A surface that mixes positive and negative charges with small greasy patches poses an awkward chemical problem: a binder must cover the hydrocarbon while giving the nearby charges tolerable neighbors. The site here was such a surface, on a protein from Photorhabdus luminescens subsp. laumondii TTO1, and the binder was a nanobody. All structures and changes in binding were computed, and none was measured.

Target sequence: MRVQLGQLYDLRYSLSVDQLCVGEVLMPLERLAPAHLKVAIEYLLHKYSVLRARFVGSGMNMKMDFVPPSRELLHQVFEVREQTDSPCDRRRLISNYIAEVRAAMNLANPPLLRYCLFDGNCARDQRLVLIFNHLVCDGISSRILWRDLSKAYRMSVNGQPLALENATNYEQFCAELYEQHRQIVKGASGCFWEG

Starting nanobody: QVQLVESGGGLVQAGDSLTLSCAASGRTQDLAEMGWFRQHPGKEREFVASINWINDKTYYADSVKGRFTISRDDVKNMVYLQMNSLKPEDTAVYYCAAGERVSIRLRPSRADYWGQGTQVTVSS

Predicted starting complex, target first:
Amino acid sequence: MRVQLGQLYDLRYSLSVDQLCVGEVLMPLERLAPAHLKVAIEYLLHKYSVLRARFVGSGMNMKMDFVPPSRELLHQVFEVREQTDSPCDRRRLISNYIAEVRAAMNLANPPLLRYCLFDGNCARDQRLVLIFNHLVCDGISSRILWRDLSKAYRMSVNGQPLALENATNYEQFCAELYEQHRQIVKGASGCFWEG
Amino acid sequence: QVQLVESGGGLVQAGDSLTLSCAASGRTQDLAEMGWFRQHPGKEREFVASINWINDKTYYADSVKGRFTISRDDVKNMVYLQMNSLKPEDTAVYYCAAGERVSIRLRPSRADYWGQGTQVTVSS
Repeated sequence: MRVQLGQLYDLRYSLSVDQLCVGEVLMPLERLAPAHLKVAIEYLLHKYSVLRARFVGSGMNMKMDFVPPSRELLHQVFEVREQTDSPCDRRRLISNYIAEVRAAMNLANPPLLRYCLFDGNCARDQRLVLIFNHLVCDGISSRILWRDLSKAYRMSVNGQPLALENATNYEQFCAELYEQHRQIVKGASGCFWEG
Repeated sequence: QVQLVESGGGLVQAGDSLTLSCAASGRTQDLAEMGWFRQHPGKEREFVASINWINDKTYYADSVKGRFTISRDDVKNMVYLQMNSLKPEDTAVYYCAAGERVSIRLRPSRADYWGQGTQVTVSS
């Protein structure tokens, strides 16, 4: 998957921890097929349990667990939007989408990350948008997500099988990393977990 | 490359039900949407129903809403159109269509693949 970073939206400001988000906009160098993107995103949701994270409670009692991968979750994570009613105002459409997702973000009600393909007639008209709560990517960088998405996308396009991995040990590892992160924040005056 | 083959058309009475089937073969993993269009004699093809493979949402033309139901079988790569309470004005050639992009409802030119069509005739 050949893409360029087009824009970064750093929205890590709010009174609500639910809305501490980052948005990344990629410009495809070749047209992206929605069906293969769906397969690649489904692969990531199975591979990385942190993409399915849920945070329940408040303050020092906030706990992280993971919802299972499902067709319903995939449909909430990935969508395709058309640009038929705004031929030259793509930036405003993307900005409005990012604001919409940020406003709806709820740590207790995943998904805490969304992919949207803004579809056009050719690669130059497409934009692939990722928006996520910053807590989700504390366990995995967006660079790794884009790298692995690109690999899974190419495998799907080429008809190569994508193995769904068992995430049990990875989920335990992510939970331990978040517990360590909470102890560090508890020792500082910052309070990401208490809202 | 995707090939679409329709079946299930025929002659029925007003008020009857009929099920159209569309079998997809070839690189069906490239498809993002499938649907049905129909063409009345001397008129342009018009949208009937579609199912989006990205989000499983279904769409219907107003003239068939509540009477027709579209569904799919991913394993068999089949799309079905259940047509209930058929009227004489439903008489048309029904075409299966598929696209690698969504929203063939709004832009029929996005339908990359078309079937040969199946005749549905509803007598009064």

Residues are numbered sequentially along each chain, without an antibody numbering scheme. At the outset, the binder's CDR1 lay against target H36, its CDR2 met K38, R71 and a patch around F78, and its CDR3 reached R31, V80, E82 and N121. Each step made substitutions in the best binder so far, the incumbent, and was compared with it.

When we introduced R101Q in CDR3, what we saw was much looser predicted binding. The arginine had rested against target R31, despite their like charges, and hydrogen-bonded to target N121. With the shorter, neutral glutamine, no reliable pose emerged, suggesting that those contacts outweighed any repulsion.

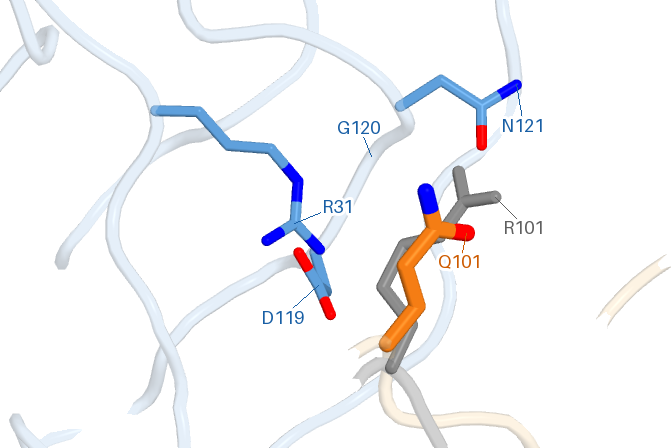
R101Q near target R31, D119, G120 and N121, with the old side chain gray, the new one orange and target residues blue. Here and below, any dashes link polar atoms that lie close in one sampled model; the text goes by what most predictions agree on, which may be fewer bonds.

After Q29F in CDR1, the binder was predicted to bind far more loosely. The glutamine had leaned on target H36. An aromatic ring can stack with histidine, but this variant could not be placed with confidence, perhaps because the ring was too bulky or rigid for the spot.

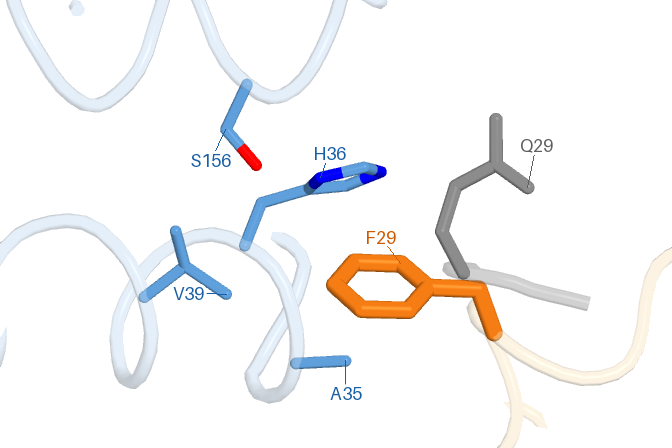
Q29F with target A35, H36, V39 and S156.

A variant with A32L in CDR1 and S103F in CDR3 was built from the incumbent, and was predicted to be much the weaker binder. A32 had grazed target P34, and S103 had hydrogen-bonded to target E82. Both substitutions added bulk and one removed a hydroxyl, but the uncertain pose left no way to apportion blame.

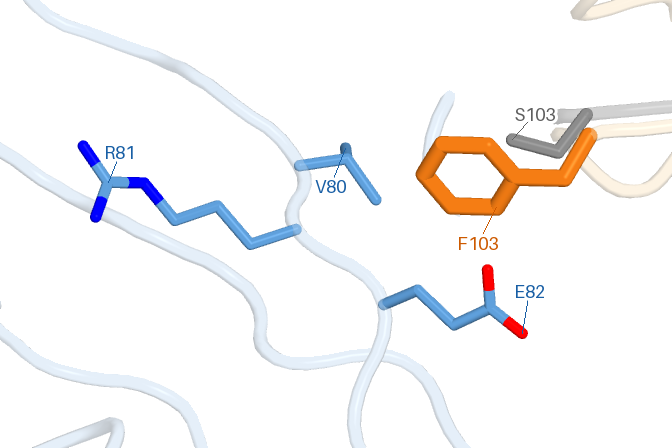
S103F with target V80, R81 and E82.

Introducing N55D in CDR2 together with R101Q gave looser predicted binding. N55 had only brushed target K38 and H75, whereas R101 had engaged R31 and N121. The pose was again unresolved, and the arginine was the likelier cause, since replacing it alone had already been costly.

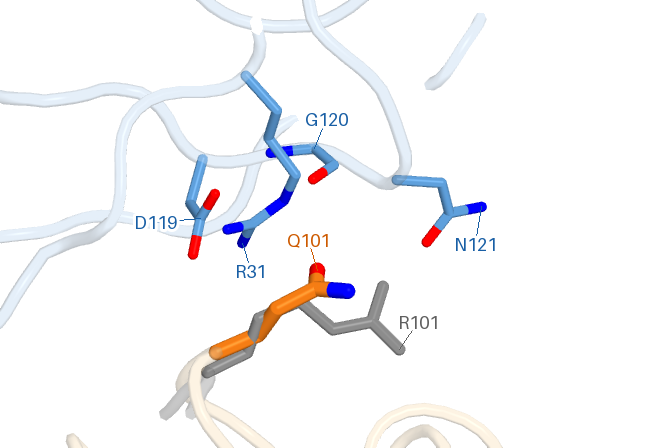
R101Q with target R31, D119, G120 and N121.

After N55D and D56E, both in CDR2, the binder was predicted to bind more tightly, and this variant became the incumbent. D55 just grazed target H75, while E56 kept the aspartate's salt bridge to target R71 and its packing on H75. In the binder's framework, R72 lost an unfavorable approach to R71, and D74 lost a salt bridge to it. Added negative charge and a longer acid plausibly suited this basic region, though neither substitution could be credited alone.

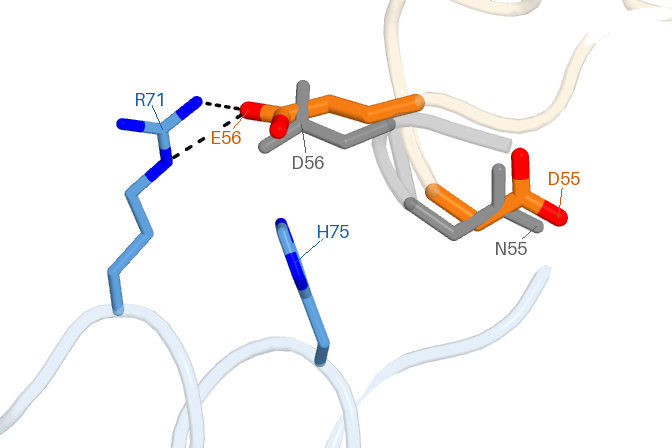
D56E and N55D with target R71 and H75.

The W53Y variant, also altered in CDR2, was modelled as the stronger binder and was carried forward. Both aromatic residues hydrogen-bonded to target K38 through the backbone, so the contacts did not explain the gain.

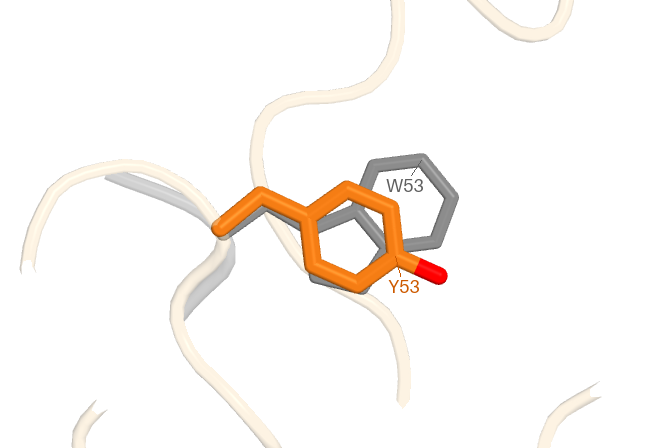
W53Y, with no target residue close enough to be drawn.

When we introduced R101Q into this incumbent, predicted binding fell sharply. The arginine had packed against target R31, G120 and N121, with hydrogen bonds to N121 and the G120 backbone. Glutamine retained only the packing on R31, apparently lacking the reach to serve the target's loop as well.

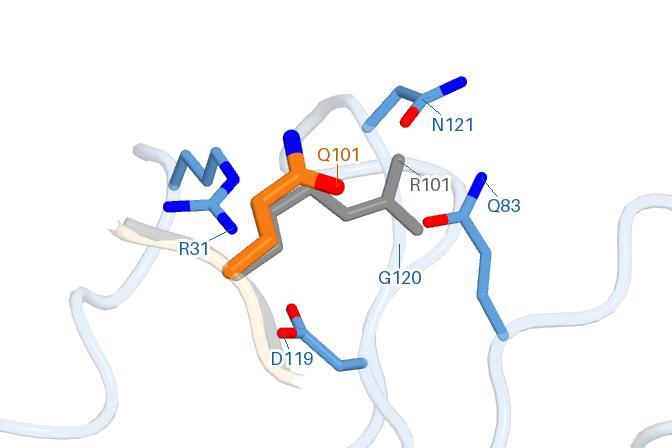
R101Q with target R31, Q83, D119, G120 and N121.

After R110N in CDR3, the binder was expected to bind more tightly, and the substitution was kept. A salt bridge to target E82 gave way to a glancing contact, which alone would not explain an improvement. In the new incumbent, however, binder R101 paired with E82, so removing one arginine may have freed that acid for the other.

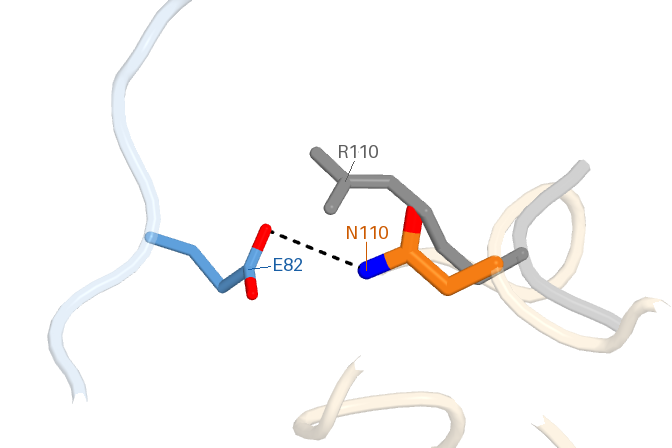
R110N with target E82.

The R101M variant was predicted to be a far weaker binder than the incumbent. Methionine offered a flexible chain for packing on target R31 and G120, but could not replace the salt bridge to E82 or the hydrogen bond to N121. No dependable pose was found, suggesting that the arginine's charged tip mattered.

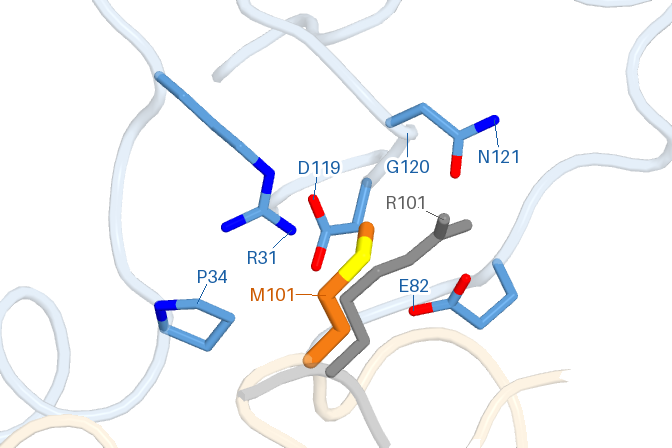
R101M laid onto the earlier design's pose, with target R31, P34, E82, G120 and N121.

Introducing E56V loosened predicted binding greatly. By now the glutamate formed salt bridges with both target K38 and R71, and packed on R71 and H75. Short, uncharged valine could pair with neither base, which probably explains why the binder no longer settled into a clear position.

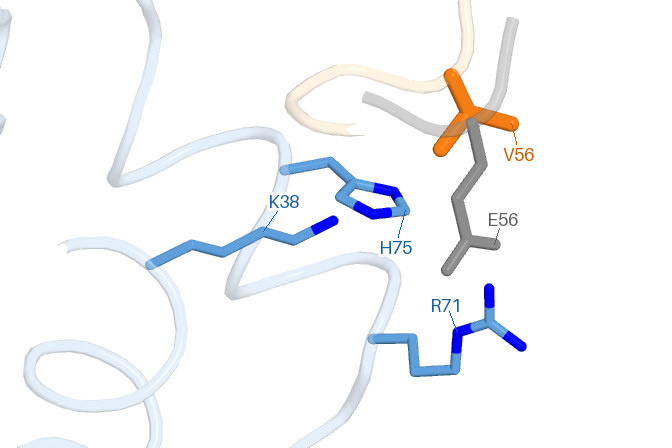
E56V with target K38, R71 and H75.

After I54W in CDR2, the binder was computed to bind much more loosely. The isoleucine had nestled among target P34, K38, F78 and V80, with its backbone hydrogen-bonded to K38. Tryptophan is also hydrophobic but was probably too large for this space, and the modelled pose became doubtful.

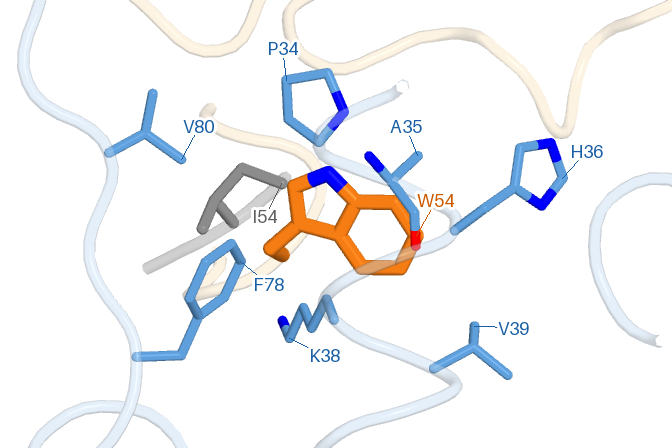
I54W laid onto the earlier design's pose, with target P34, K38, F78 and V80.

The R101Y variant was much the weaker binder by prediction, with no convincing placement. Tyrosine can stack on an arginine such as target R31 and donate a hydrogen bond, but it has no charge to offer E82. Like glutamine and methionine, it seemed to supply only part of what arginine did.

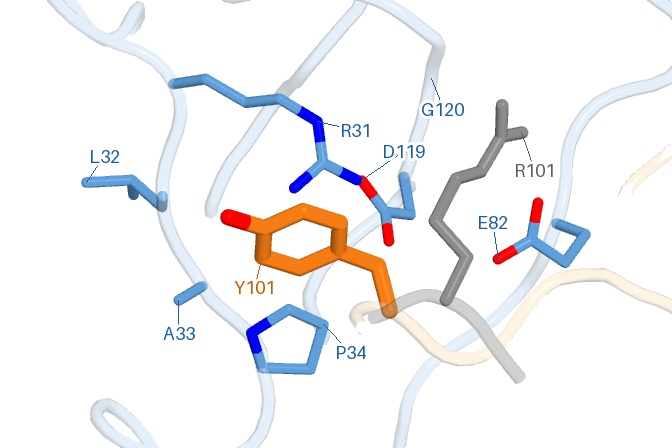
R101Y laid onto the earlier design's pose, with target R31, P34, E82 and G120.

When we introduced Y53F with S103G, we saw far looser predicted binding and no trustworthy pose. Y53 had bonded to target K38 through its backbone, and S103 by now only skimmed target E82. Each substitution removed a hydroxyl, and glycine may have made CDR3 floppier, but their effects could not be separated.

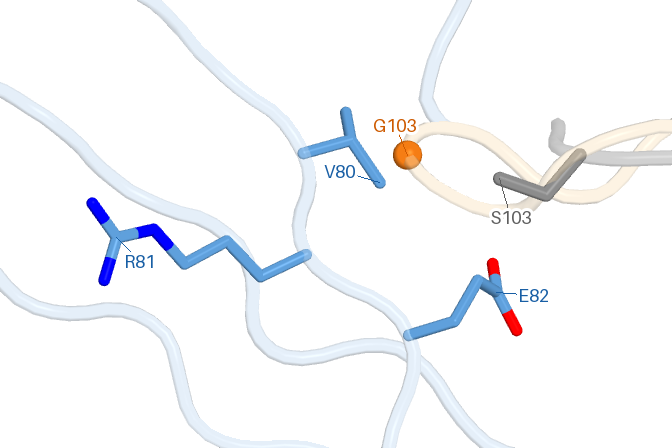
S103G laid onto the earlier design's pose, with target V80, R81 and E82.

After Y53H and D55Q, the binder was predicted to bind more loosely. H53 kept the backbone bond to target K38. Where D55 had hardly met target H75, Q55 hydrogen-bonded to its backbone and packed on H75, F78 and E79, and binder D74 regained its salt bridge to R71. However, binder R101 lost its bridge to E82 and its packing on G120, so local gains may have been paid for across the interface.

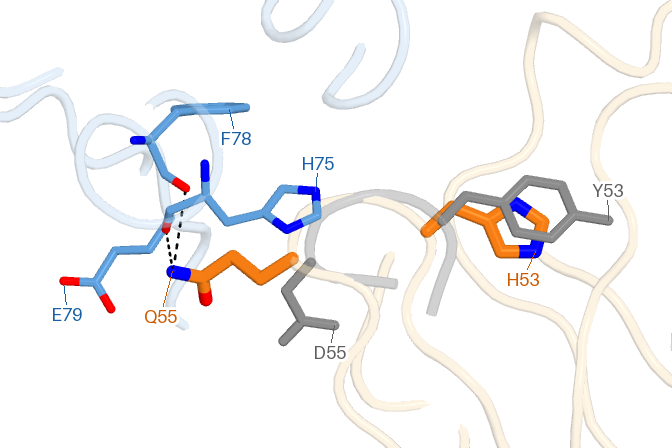
D55Q and Y53H with target H75, F78 and E79.

A variant carrying D30E and A32I in CDR1 was computed to be the weaker binder by a wide margin. D30 had hydrogen-bonded to target H36, and A32 had lain at the edge of P34. Either enlarged side chain might have crowded this contact, but the pose was too uncertain to tell.

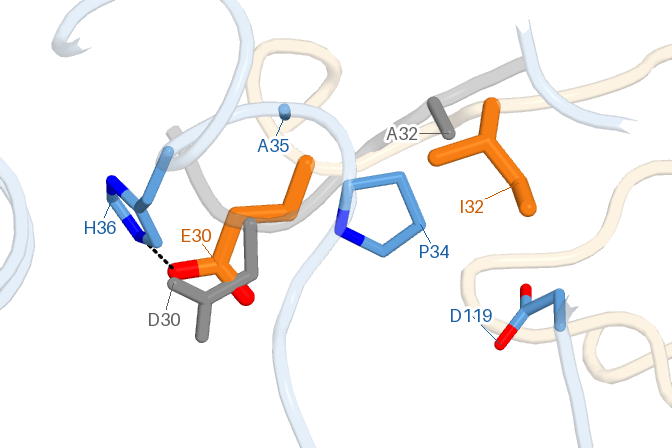
D30E and A32I with target P34, A35, H36 and D119.

Introducing Y53D gave much looser predicted binding and left the binder's position unsettled. Aspartate could in principle have made the same backbone bond to target K38 as tyrosine. The ring may instead have supported the shape of CDR2, a role the target contacts would not reveal.

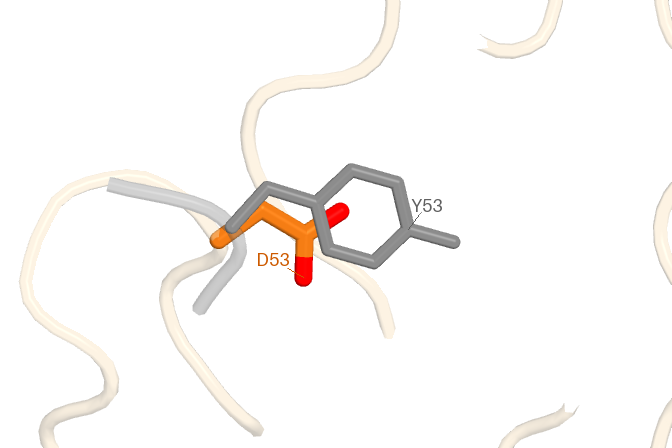
Y53D, with no target residue near enough to appear.

After I54E, the binder was expected to bind far more loosely, and no credible pose remained. Although target K38 was nearby, the isoleucine had also covered P34, F78 and V80. Putting a carboxylate against those nonpolar groups probably cost more in lost hydration than the lysine could repay.

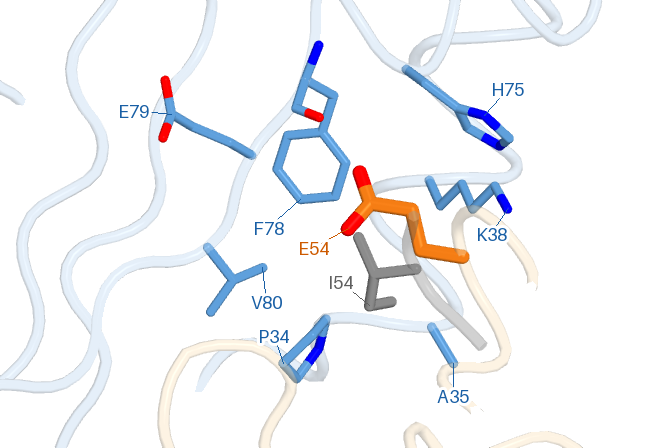
I54E laid onto the earlier design's pose, with target P34, K38, F78 and V80.

The E56Q variant was predicted to be much the weaker binder. Glutamine still packed on target H75 but lost the salt bridges to K38 and R71. Farther away, binder Q29 left H36, and R101 let go of E82 and G120. Because glutamine is nearly glutamate's shape, this pointed to the charge as an anchor for the whole pose.

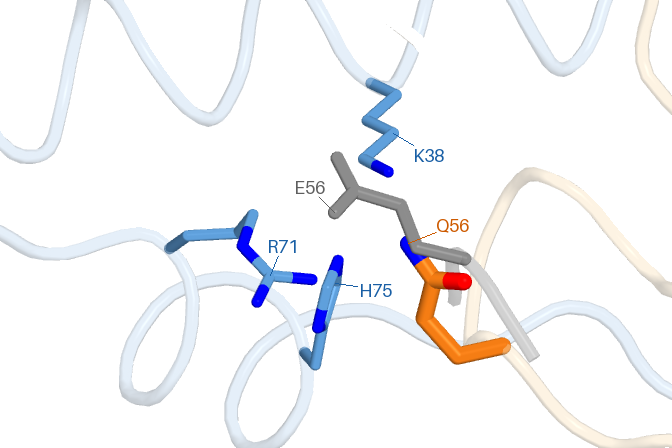
E56Q with target K38, R71 and H75.

The best design overall carried W53Y, N55D, D56E and R110N. It was predicted to bind far better than the starting nanobody, with a confidently modelled interface.

Final sequence: QVQLVESGGGLVQAGDSLTLSCAASGRTQDLAEMGWFRQHPGKEREFVASINYIDEKTYYADSVKGRFTISRDDVKNMVYLQMNSLKPEDTAVYYCAAGERVSIRLRPSNADYWGQGTQVTVSS

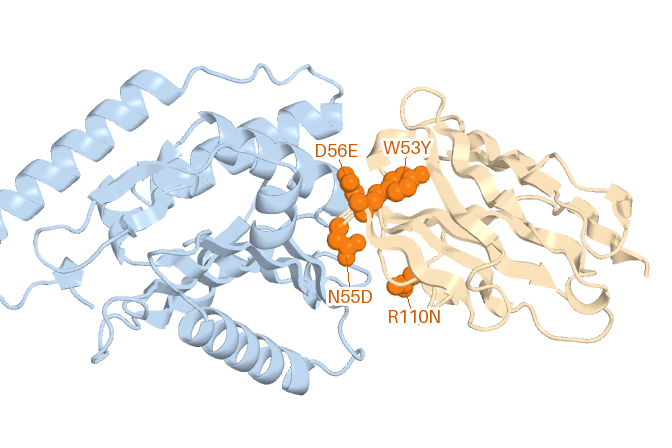
The final complex, with the target pale blue, the binder pale orange and side chains that differ from the start as orange spheres.

The predictions favored a binder with a hydrophobic contact flanked by charged anchors. Position 54 wanted a compact nonpolar side chain, isoleucine, against target P34, F78 and V80. Position 56 wanted an acid for target K38 and R71, with glutamate alongside D55 the best pairing tried. Position 101 wanted arginine to reach target E82, G120 and N121, even beside R31. Tyrosine was preferred at 53, and asparagine over arginine at 110. Binder Q29 and D30 held target H36, while R27, V102 and R107 contacted V157, V80 and Q83 but were never varied.

The changes to avoid, by the same predictions, were neutralizing 56 or 101, placing a large ring or an acid at 54, and putting phenylalanine at 29 or aspartate at 53. Added bulk at 30, 32 and 103 also fared poorly, though it was tested only in paired substitutions.